Designing a nanobody against an oomycete longin domain

This site asks a binder to cover greasy side chains while satisfying the charges around them. The target, a longin domain-containing protein from Peronosporaceae, presents a helix and neighbouring strands where aromatic and aliphatic groups lie between lysines and acids. Every structure and binding effect described here is a computer prediction, with nothing measured.

Target: MSIFYCVVANSHCPLAEHSNGGDKSMNEFAQKLLKKLNLAEDAVESMDFDGKTYSYRVDNEVAYVCVTNAAFGKSSAALFLKHINQLFDNQFGIRGKATKLKLDMNRDFAPTLKKQMVSLERQ

Starting nanobody: QVQLAESGGGLVQPGGSLRLSCSASGGSAELFFMGWYRQAPGKQRELVASILLNSSSNTNYADSVKGRFTISRDNVEKRVYLEMNNLKPEDTAVYYCNAETKDDEYWGQGTQVTVSS

Predicted structure:
Amino acid sequence: MSIFYCVVANSHCPLAEHSNGGDKSMNEFAQKLLKKLNLAEDAVESMDFDGKTYSYRVDNEVAYVCVTNAAFGKSSAALFLKHINQLFDNQFGIRGKATKLKLDMNRDFAPTLKKQMVSLERQ
Amino acid sequence: QVQLAESGGGLVQPGGSLRLSCSASGGSAELFFMGWYRQAPGKQRELVASILLNSSSNTNYADSVKGRFTISRDNVEKRVYLEMNNLKPEDTAVYYCNAETKDDEYWGQGTQVTVSS
């Protein structure tokens, strides 16, 4: 498994997520990091913690976070999040920034997250 | 266990400046976040400024202090600074240093900042 967890959030709440073999501690730290991000400033960055890479992208007040193993690579994680950002914007537009309903887009977008995460696995 | 030590508080007139410092020592777990919170009498503790301890040193500010306060860090020592300019009476509070690891958070004892004639 190369991408273990992905979550999309706005300034109010998480909007959609998928876990693909991530453990509880890993997913909780990704959520903790998400709450610390400044969504008013666009960013692309990563942090290595406890043998995993936590990558994030902020674009137009929406945050995209994923957790990968080191072999996946930081550049590949950044490209993955850019692609998720494009898919999310195409599907939800302004609604993604504005909604205050926790996991509002999860039913509609979690399958997309799963598909993209699985398509990048190496076997 | 991480220990935080704040300094730099005091009494200043409106329009003045102060520089707060916070040093982190002890503990073996890596810090990922440091910040300054404040609490005025009768109010809830609020975030003032924060910095992620990643390569970009991403910062965040409360709206009430943007343009007046600047958070920064020392790459060599585990230390953060809060430069406070154009201070106003409403900035009067106890300022607390905060630091977080993956699993735990830590708080300083607080330093009083008083803006008054």

Numbering runs sequentially along each chain, without an antibody scheme. Residues belong to the nanobody unless marked as the target's. Each candidate is built from, and compared with, the working design, meaning the best one so far.

The first candidate is F32L/N54D/N58D. Phe32 in CDR1 lies against target Phe29, Lys32, Leu33, Lys36, Met47 and Phe49, a patch spanning helix and strand. Both CDR2 asparagines hydrogen-bond to target Tyr56, and Asn54 also touches target Glu45 and Met47. The candidate is predicted to bind far worse, with no reliable pose. Leucine may underfill the patch, though the added acids could contribute.

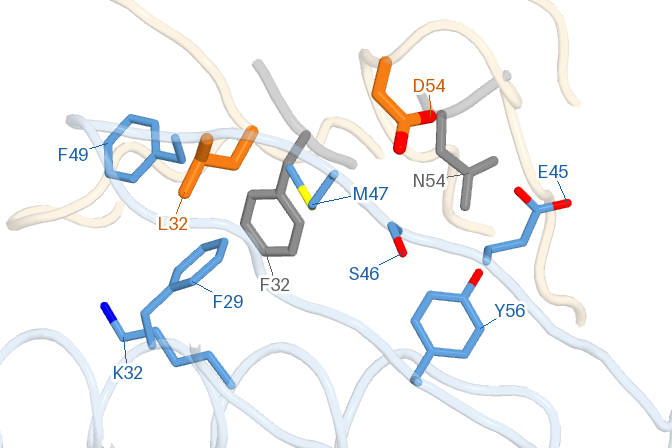
F32L and N54D near target Phe29, Glu45, Met47 and Phe49, with old side chains gray, new ones orange and target residues blue. The close-ups each come from a single predicted structure, whose polar contacts are dashed; the text follows the consensus of the predictions, so the two can differ.

E30T/F32H/K102T changes Phe32 and two neighbours on that surface. Glu30 rests on target Phe49. Lys102 in CDR3 covers target Phe29 and Phe49, hydrogen-bonds to target Ser25 and Lys32, and pairs with target Asp50. This scores far below the working design and finds no dependable placement. Histidine keeps a ring but may be too polar here.

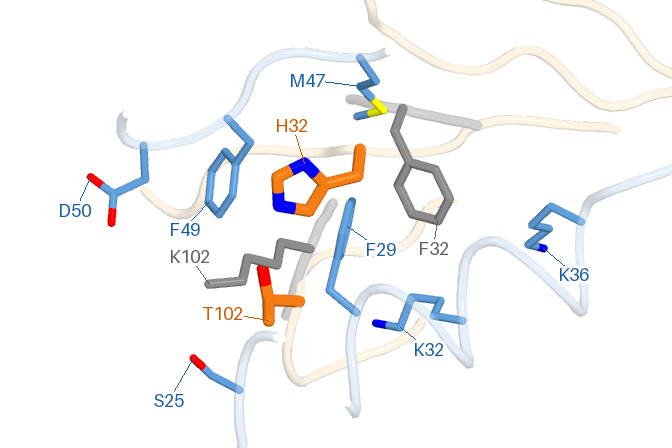
F32H and K102T with target Ser25, Phe29, Phe49 and Asp50.

F32V/L52N/K102L alters the same Phe32 and Lys102 contacts, plus Leu52, which grazes target Leu33, Lys36, Leu37 and Tyr56. The predicted effect is strongly negative, and the pose is uncertain. Valine is hydrophobic but probably too short to span the patch.

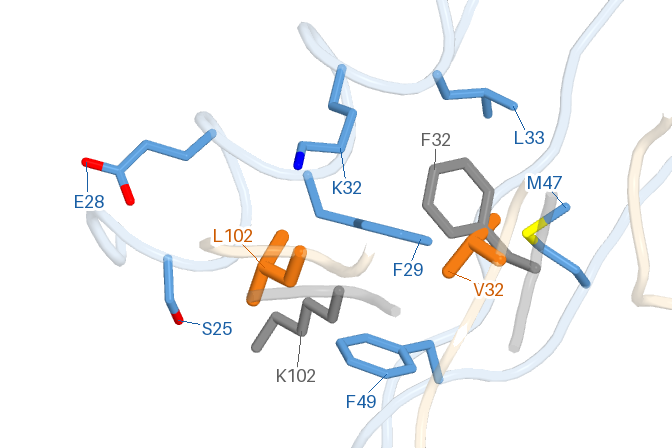
F32V and K102L with target Phe29, Leu33, Met47 and Phe49.

In F33L/T59M/E100G, the outgoing Phe33 leans on target Lys36, Thr59 bonds through its backbone to target Asn38, and Glu100 forms salt bridges with target Lys32 and Lys36. Predicted binding is much worse, without a trustworthy complex. Stripping both a ring and a countercharge from those lysines is a plausible cause.

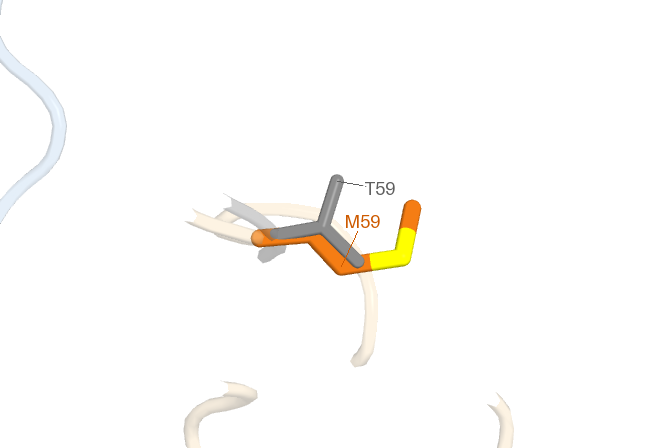
T59M, with no target residue close enough to be drawn.

F32A/S56G trims Phe32 on the hydrophobic patch and Ser56, which hydrogen-bonds to target Glu45. It scores far lower and does not dock convincingly. Alanine would leave most of the ring's space empty, while glycine may loosen CDR2.

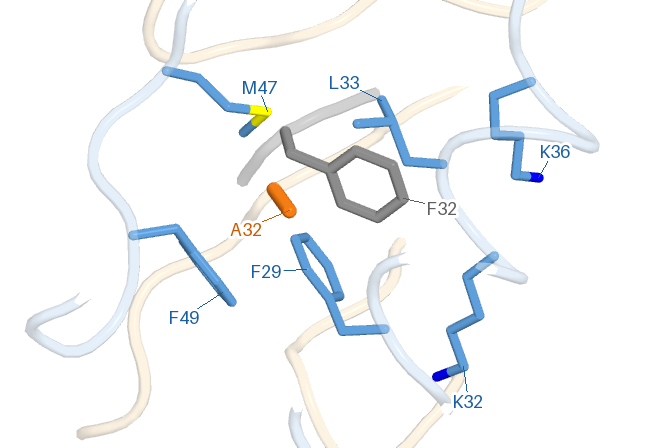
F32A with target Phe29, Leu33, Met47 and Phe49.

F32L/F33L/L53S replaces the rings on the patch and on target Lys36, along with Leu53, which brushes target Met47. The candidate is predicted to bind far worse, and no pose is credible. All three edits reduce nonpolar surface, which may be why.

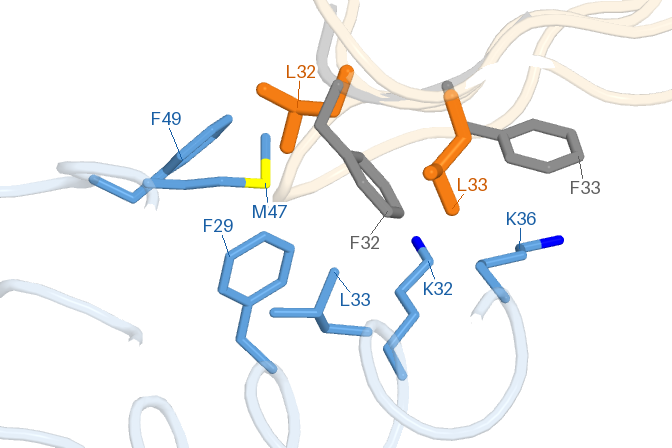
F32L and F33L with target Phe29, Lys36, Met47 and Phe49.

F32R/K102A edits the two residues that share target Phe29 and Phe49. The predicted effect is heavily negative, with the binding mode unresolved. Arginine would likely bring a charge onto greasy surface, close to the target's lysines.

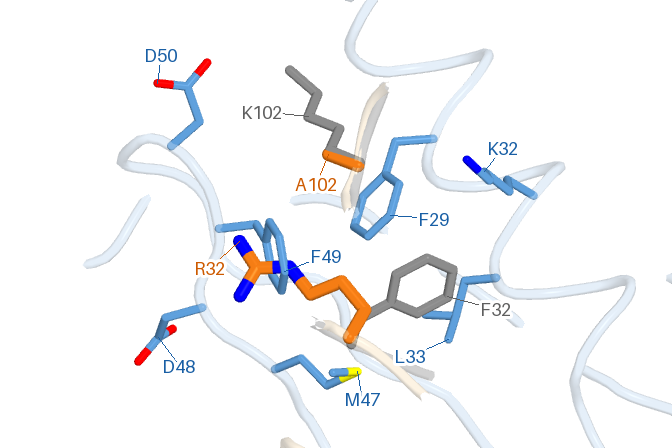
F32R and K102A with target Phe29, Met47, Phe49 and Asp50.

F32E/N58H/K102L changes that pair again, together with Asn58, a partner of target Tyr56. It scores far below the working design and lacks a reliable pose. Despite the nearby lysines, burying a carboxylate is probably costly. The starting sequence is still the working design.

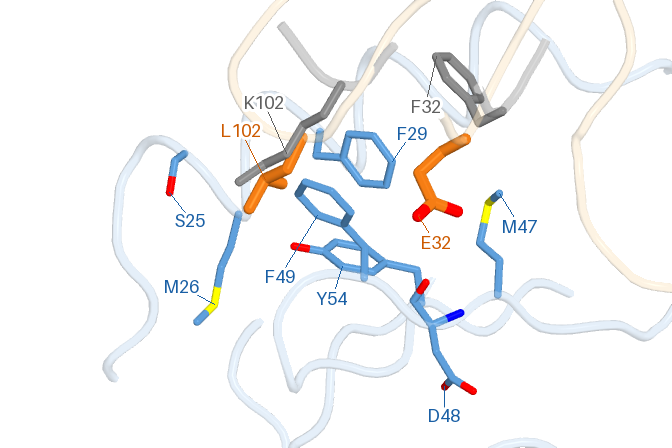
F32E and K102L with target Phe29, Met47 and Phe49.

S56L/N58Q edits two CDR2 residues that hydrogen-bond to target Glu45 and Tyr56, respectively. This candidate is predicted to bind better and becomes the working design. Leu56 lies along target Glu45 and bonds to it through its own backbone. Gln58 touches target Asn38 and bonds to the backbone of target Asn38 and Glu41. Added packing and glutamine's longer reach may both help, even though Asp103 now sits near the like-charged target Asp50.

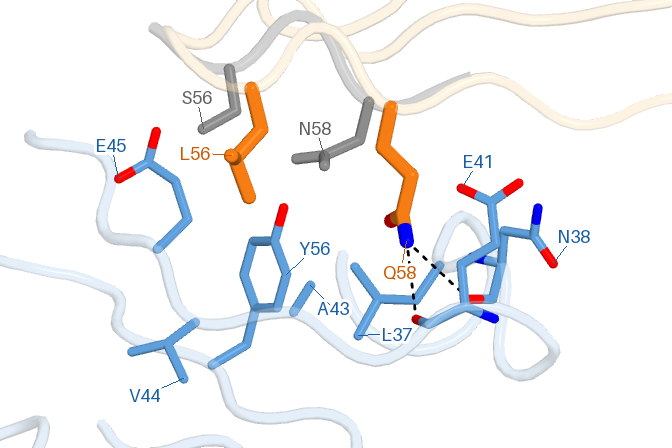
S56L and N58Q with target Asn38, Glu41, Glu45 and Tyr56.

T59F/E100K/D104E involves Thr59, with its backbone bond to target Asn38, Glu100, paired with target Lys32 and Lys36, and Asp104, which skims target Lys32. The predicted effect is sharply negative, and no convincing complex emerges. A lysine facing two lysines suggests repulsion, although bulk at position 59 may also matter.

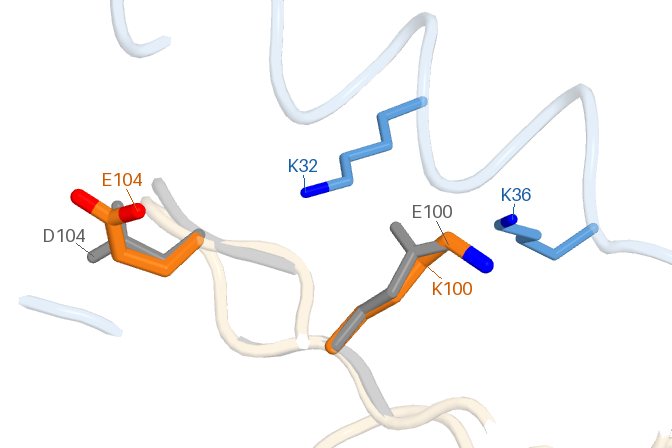
E100K and D104E with target Lys32 and Lys36.

E30D/N54D/K102S replaces Glu30 on target Phe49, Asn54 by target Glu45, Met47 and Tyr56, and Lys102, the partner of target Asp50. It scores about level with the working design, which stays. Asp30 and Asp54 keep the old contacts, though Asp54 puts like charge beside target Glu45. Ser102 retains target Phe29 and the backbone bond to target Lys32, and the Asp103 repulsion disappears. The lysine's salt bridge therefore looks dispensable, and N54D seems an unlikely sole cause of the first candidate's drop.

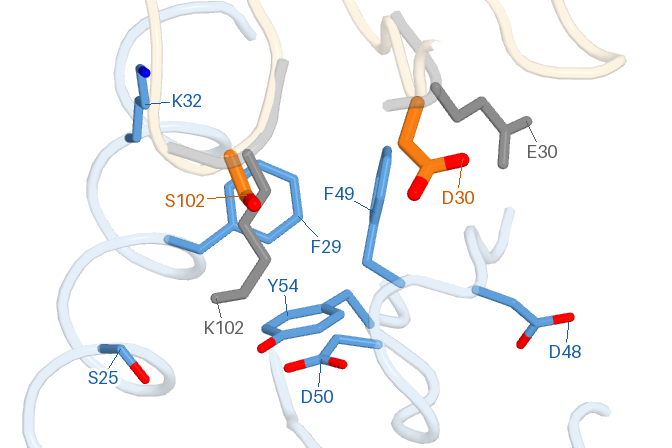
E30D and K102S with target Ser25, Phe29, Phe49 and Asp50.

N54S/K102M/E105D revisits Asn54 on the target's strands and Lys102 by target Phe29 and Asp50, and shortens Glu105, which has no steady contact. It scores above the working design and replaces it. Ser54 hydrogen-bonds to target Glu45 while still touching target Met47. Met102 settles against target Ser25 and Phe29, Asp105 makes no steady contact, and Asp103 is clear of target Asp50. A small donor beside the acid and an uncharged chain beside the ring could each contribute.

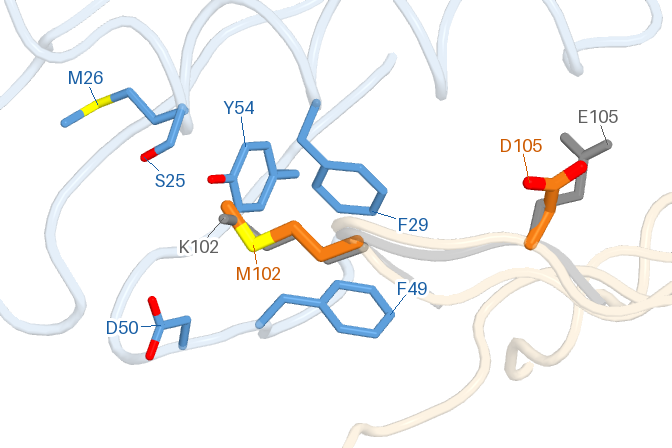
K102M and E105D with target Ser25, Phe29, Phe49 and Asp50.

F33Y/T101S/D103Y edits Phe33 on target Lys36, Thr101, whose backbone bonds to target Lys32, and Asp103, in faint contact with that same lysine. The predicted effect is positive, so all three are carried forward. Tyr33 and Ser101 preserve the earlier contacts, and Tyr103 hydrogen-bonds to target Asp50. Swapping an acid for a donor near that carboxylate is the most visible explanation, though it is not tested alone.

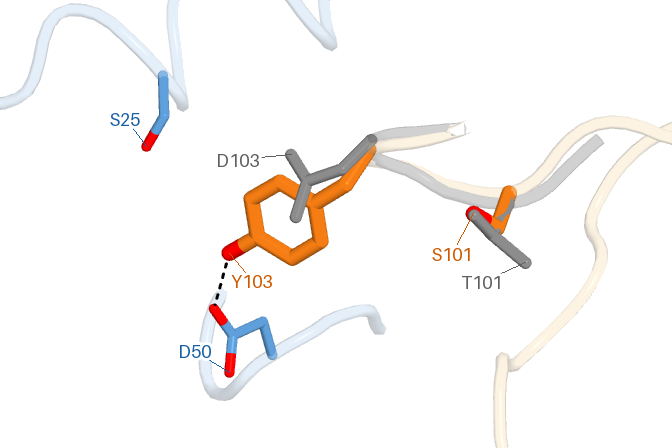
T101S and D103Y with target Ser25 and Asp50.

S54T/L56R changes Ser54, which bonds to target Glu45 and touches target Met47, and Leu56, which lies along that glutamate. The candidate is predicted to bind worse and is set aside. Thr54 touches both target residues but loses the hydrogen bond. Arg56 gains a salt bridge with target Glu45 and a bond to the backbone of target Val44, and Ser55 and Gln58 add bonds too. The contacts do not readily explain the decline.

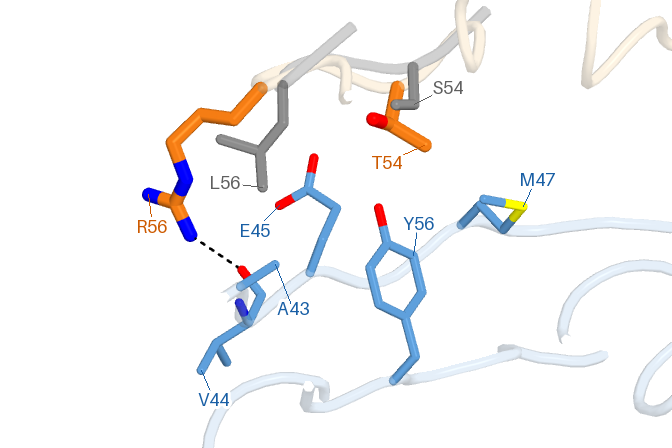
S54T and L56R with target Val44, Glu45 and Met47.

F32M/T59S replaces Phe32 on the patch and Thr59, backbone-bonded to target Asn38. It scores far below the working design. Ser59 keeps that bond. Met32 reaches most of the patch but loses target Lys36, and Ser101 loses its bond to target Lys32. A flexible chain may brace the site less well than a flat ring.

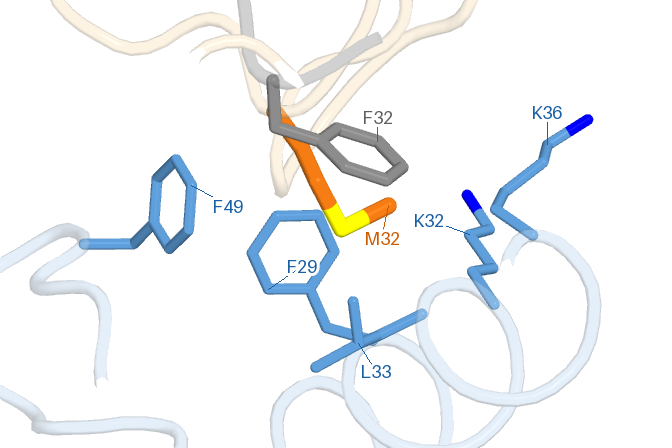
F32M with target Phe29, Lys32, Leu33, Lys36 and Phe49.

Y33S/T59S pairs the same edit beside target Asn38 with removal of the ring on target Lys36. The predicted effect is negative. Ser33 still touches that lysine and Tyr37 gains a bond to it, but Glu100 no longer lies against target Lys32. The smaller side chain probably covers less of target Lys36. Since both T59S candidates share that edit, the previous one's steeper fall points toward F32M.

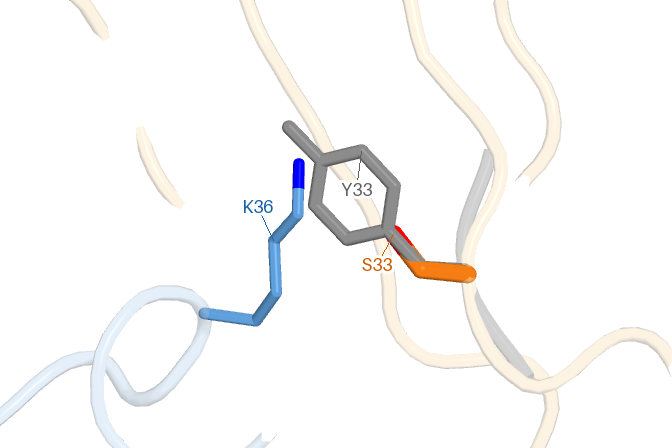
Y33S with target Lys36.

Y33W/S54K/Q58K alters Tyr33 on target Lys36, Ser54 by target Glu45 and Met47, and Gln58, bonded to the backbone of target Asn38. It is predicted to bind far worse, with no dependable pose. Three larger side chains may crowd the interface, despite the acids available to the lysines.

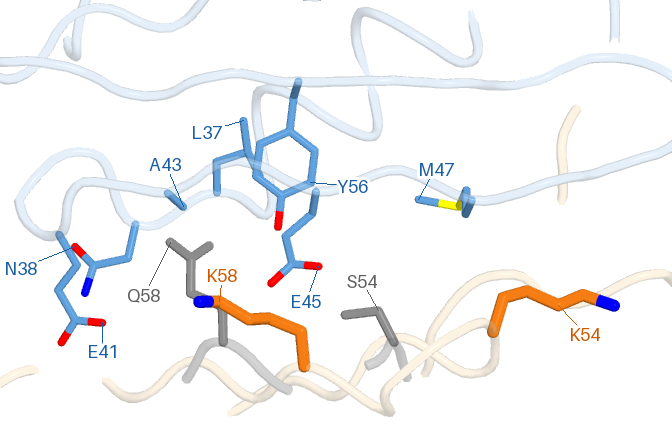
S54K and Q58K with target Asn38, Glu41, Glu45 and Met47.

The best design overall carries F33Y/N54S/S56L/N58Q/T101S/K102M/D103Y/E105D. It is predicted to bind far better than the start, with a confidently modelled interface in which Asp105 also pairs with target Lys32.

Final nanobody: QVQLAESGGGLVQPGGSLRLSCSASGGSAELFYMGWYRQAPGKQRELVASILLSSLSQTNYADSVKGRFTISRDNVEKRVYLEMNNLKPEDTAVYYCNAESMYDDYWGQGTQVTVSS

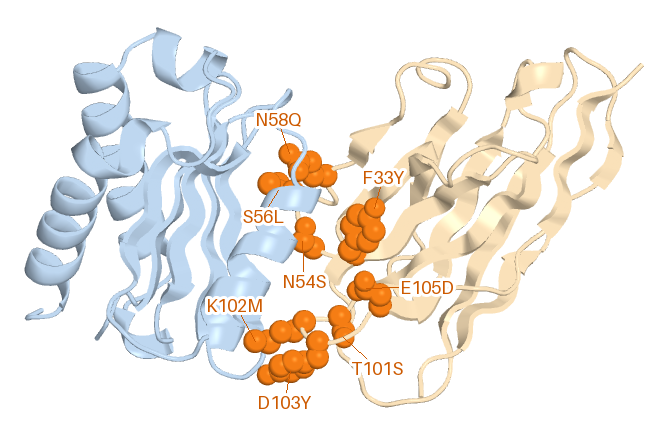
The whole final complex, with the target pale blue, the nanobody pale orange and side chains that differ from the start as orange spheres.

The predictions favor phenylalanine at nanobody position 32, covering target Phe29, Leu33 and Phe49. Every candidate replacing it fares far worse, although each carries other edits too. Target Lys32 and Lys36 appear to want an acid at 100 and a phenylalanine or tyrosine at 33.

Around target Glu45, the favored combination is a small hydrogen-bond donor at 54 and leucine at 56, with glutamine at 58 reaching the backbone of target Asn38 and threonine retained at 59. In CDR3, it is methionine at 102 against target Phe29 and tyrosine at 103 bonding to target Asp50.

The predictions argue against shrinking or charging position 32, removing or reversing the charge at 100, and placing long basic side chains in CDR2 simply because target acids are nearby.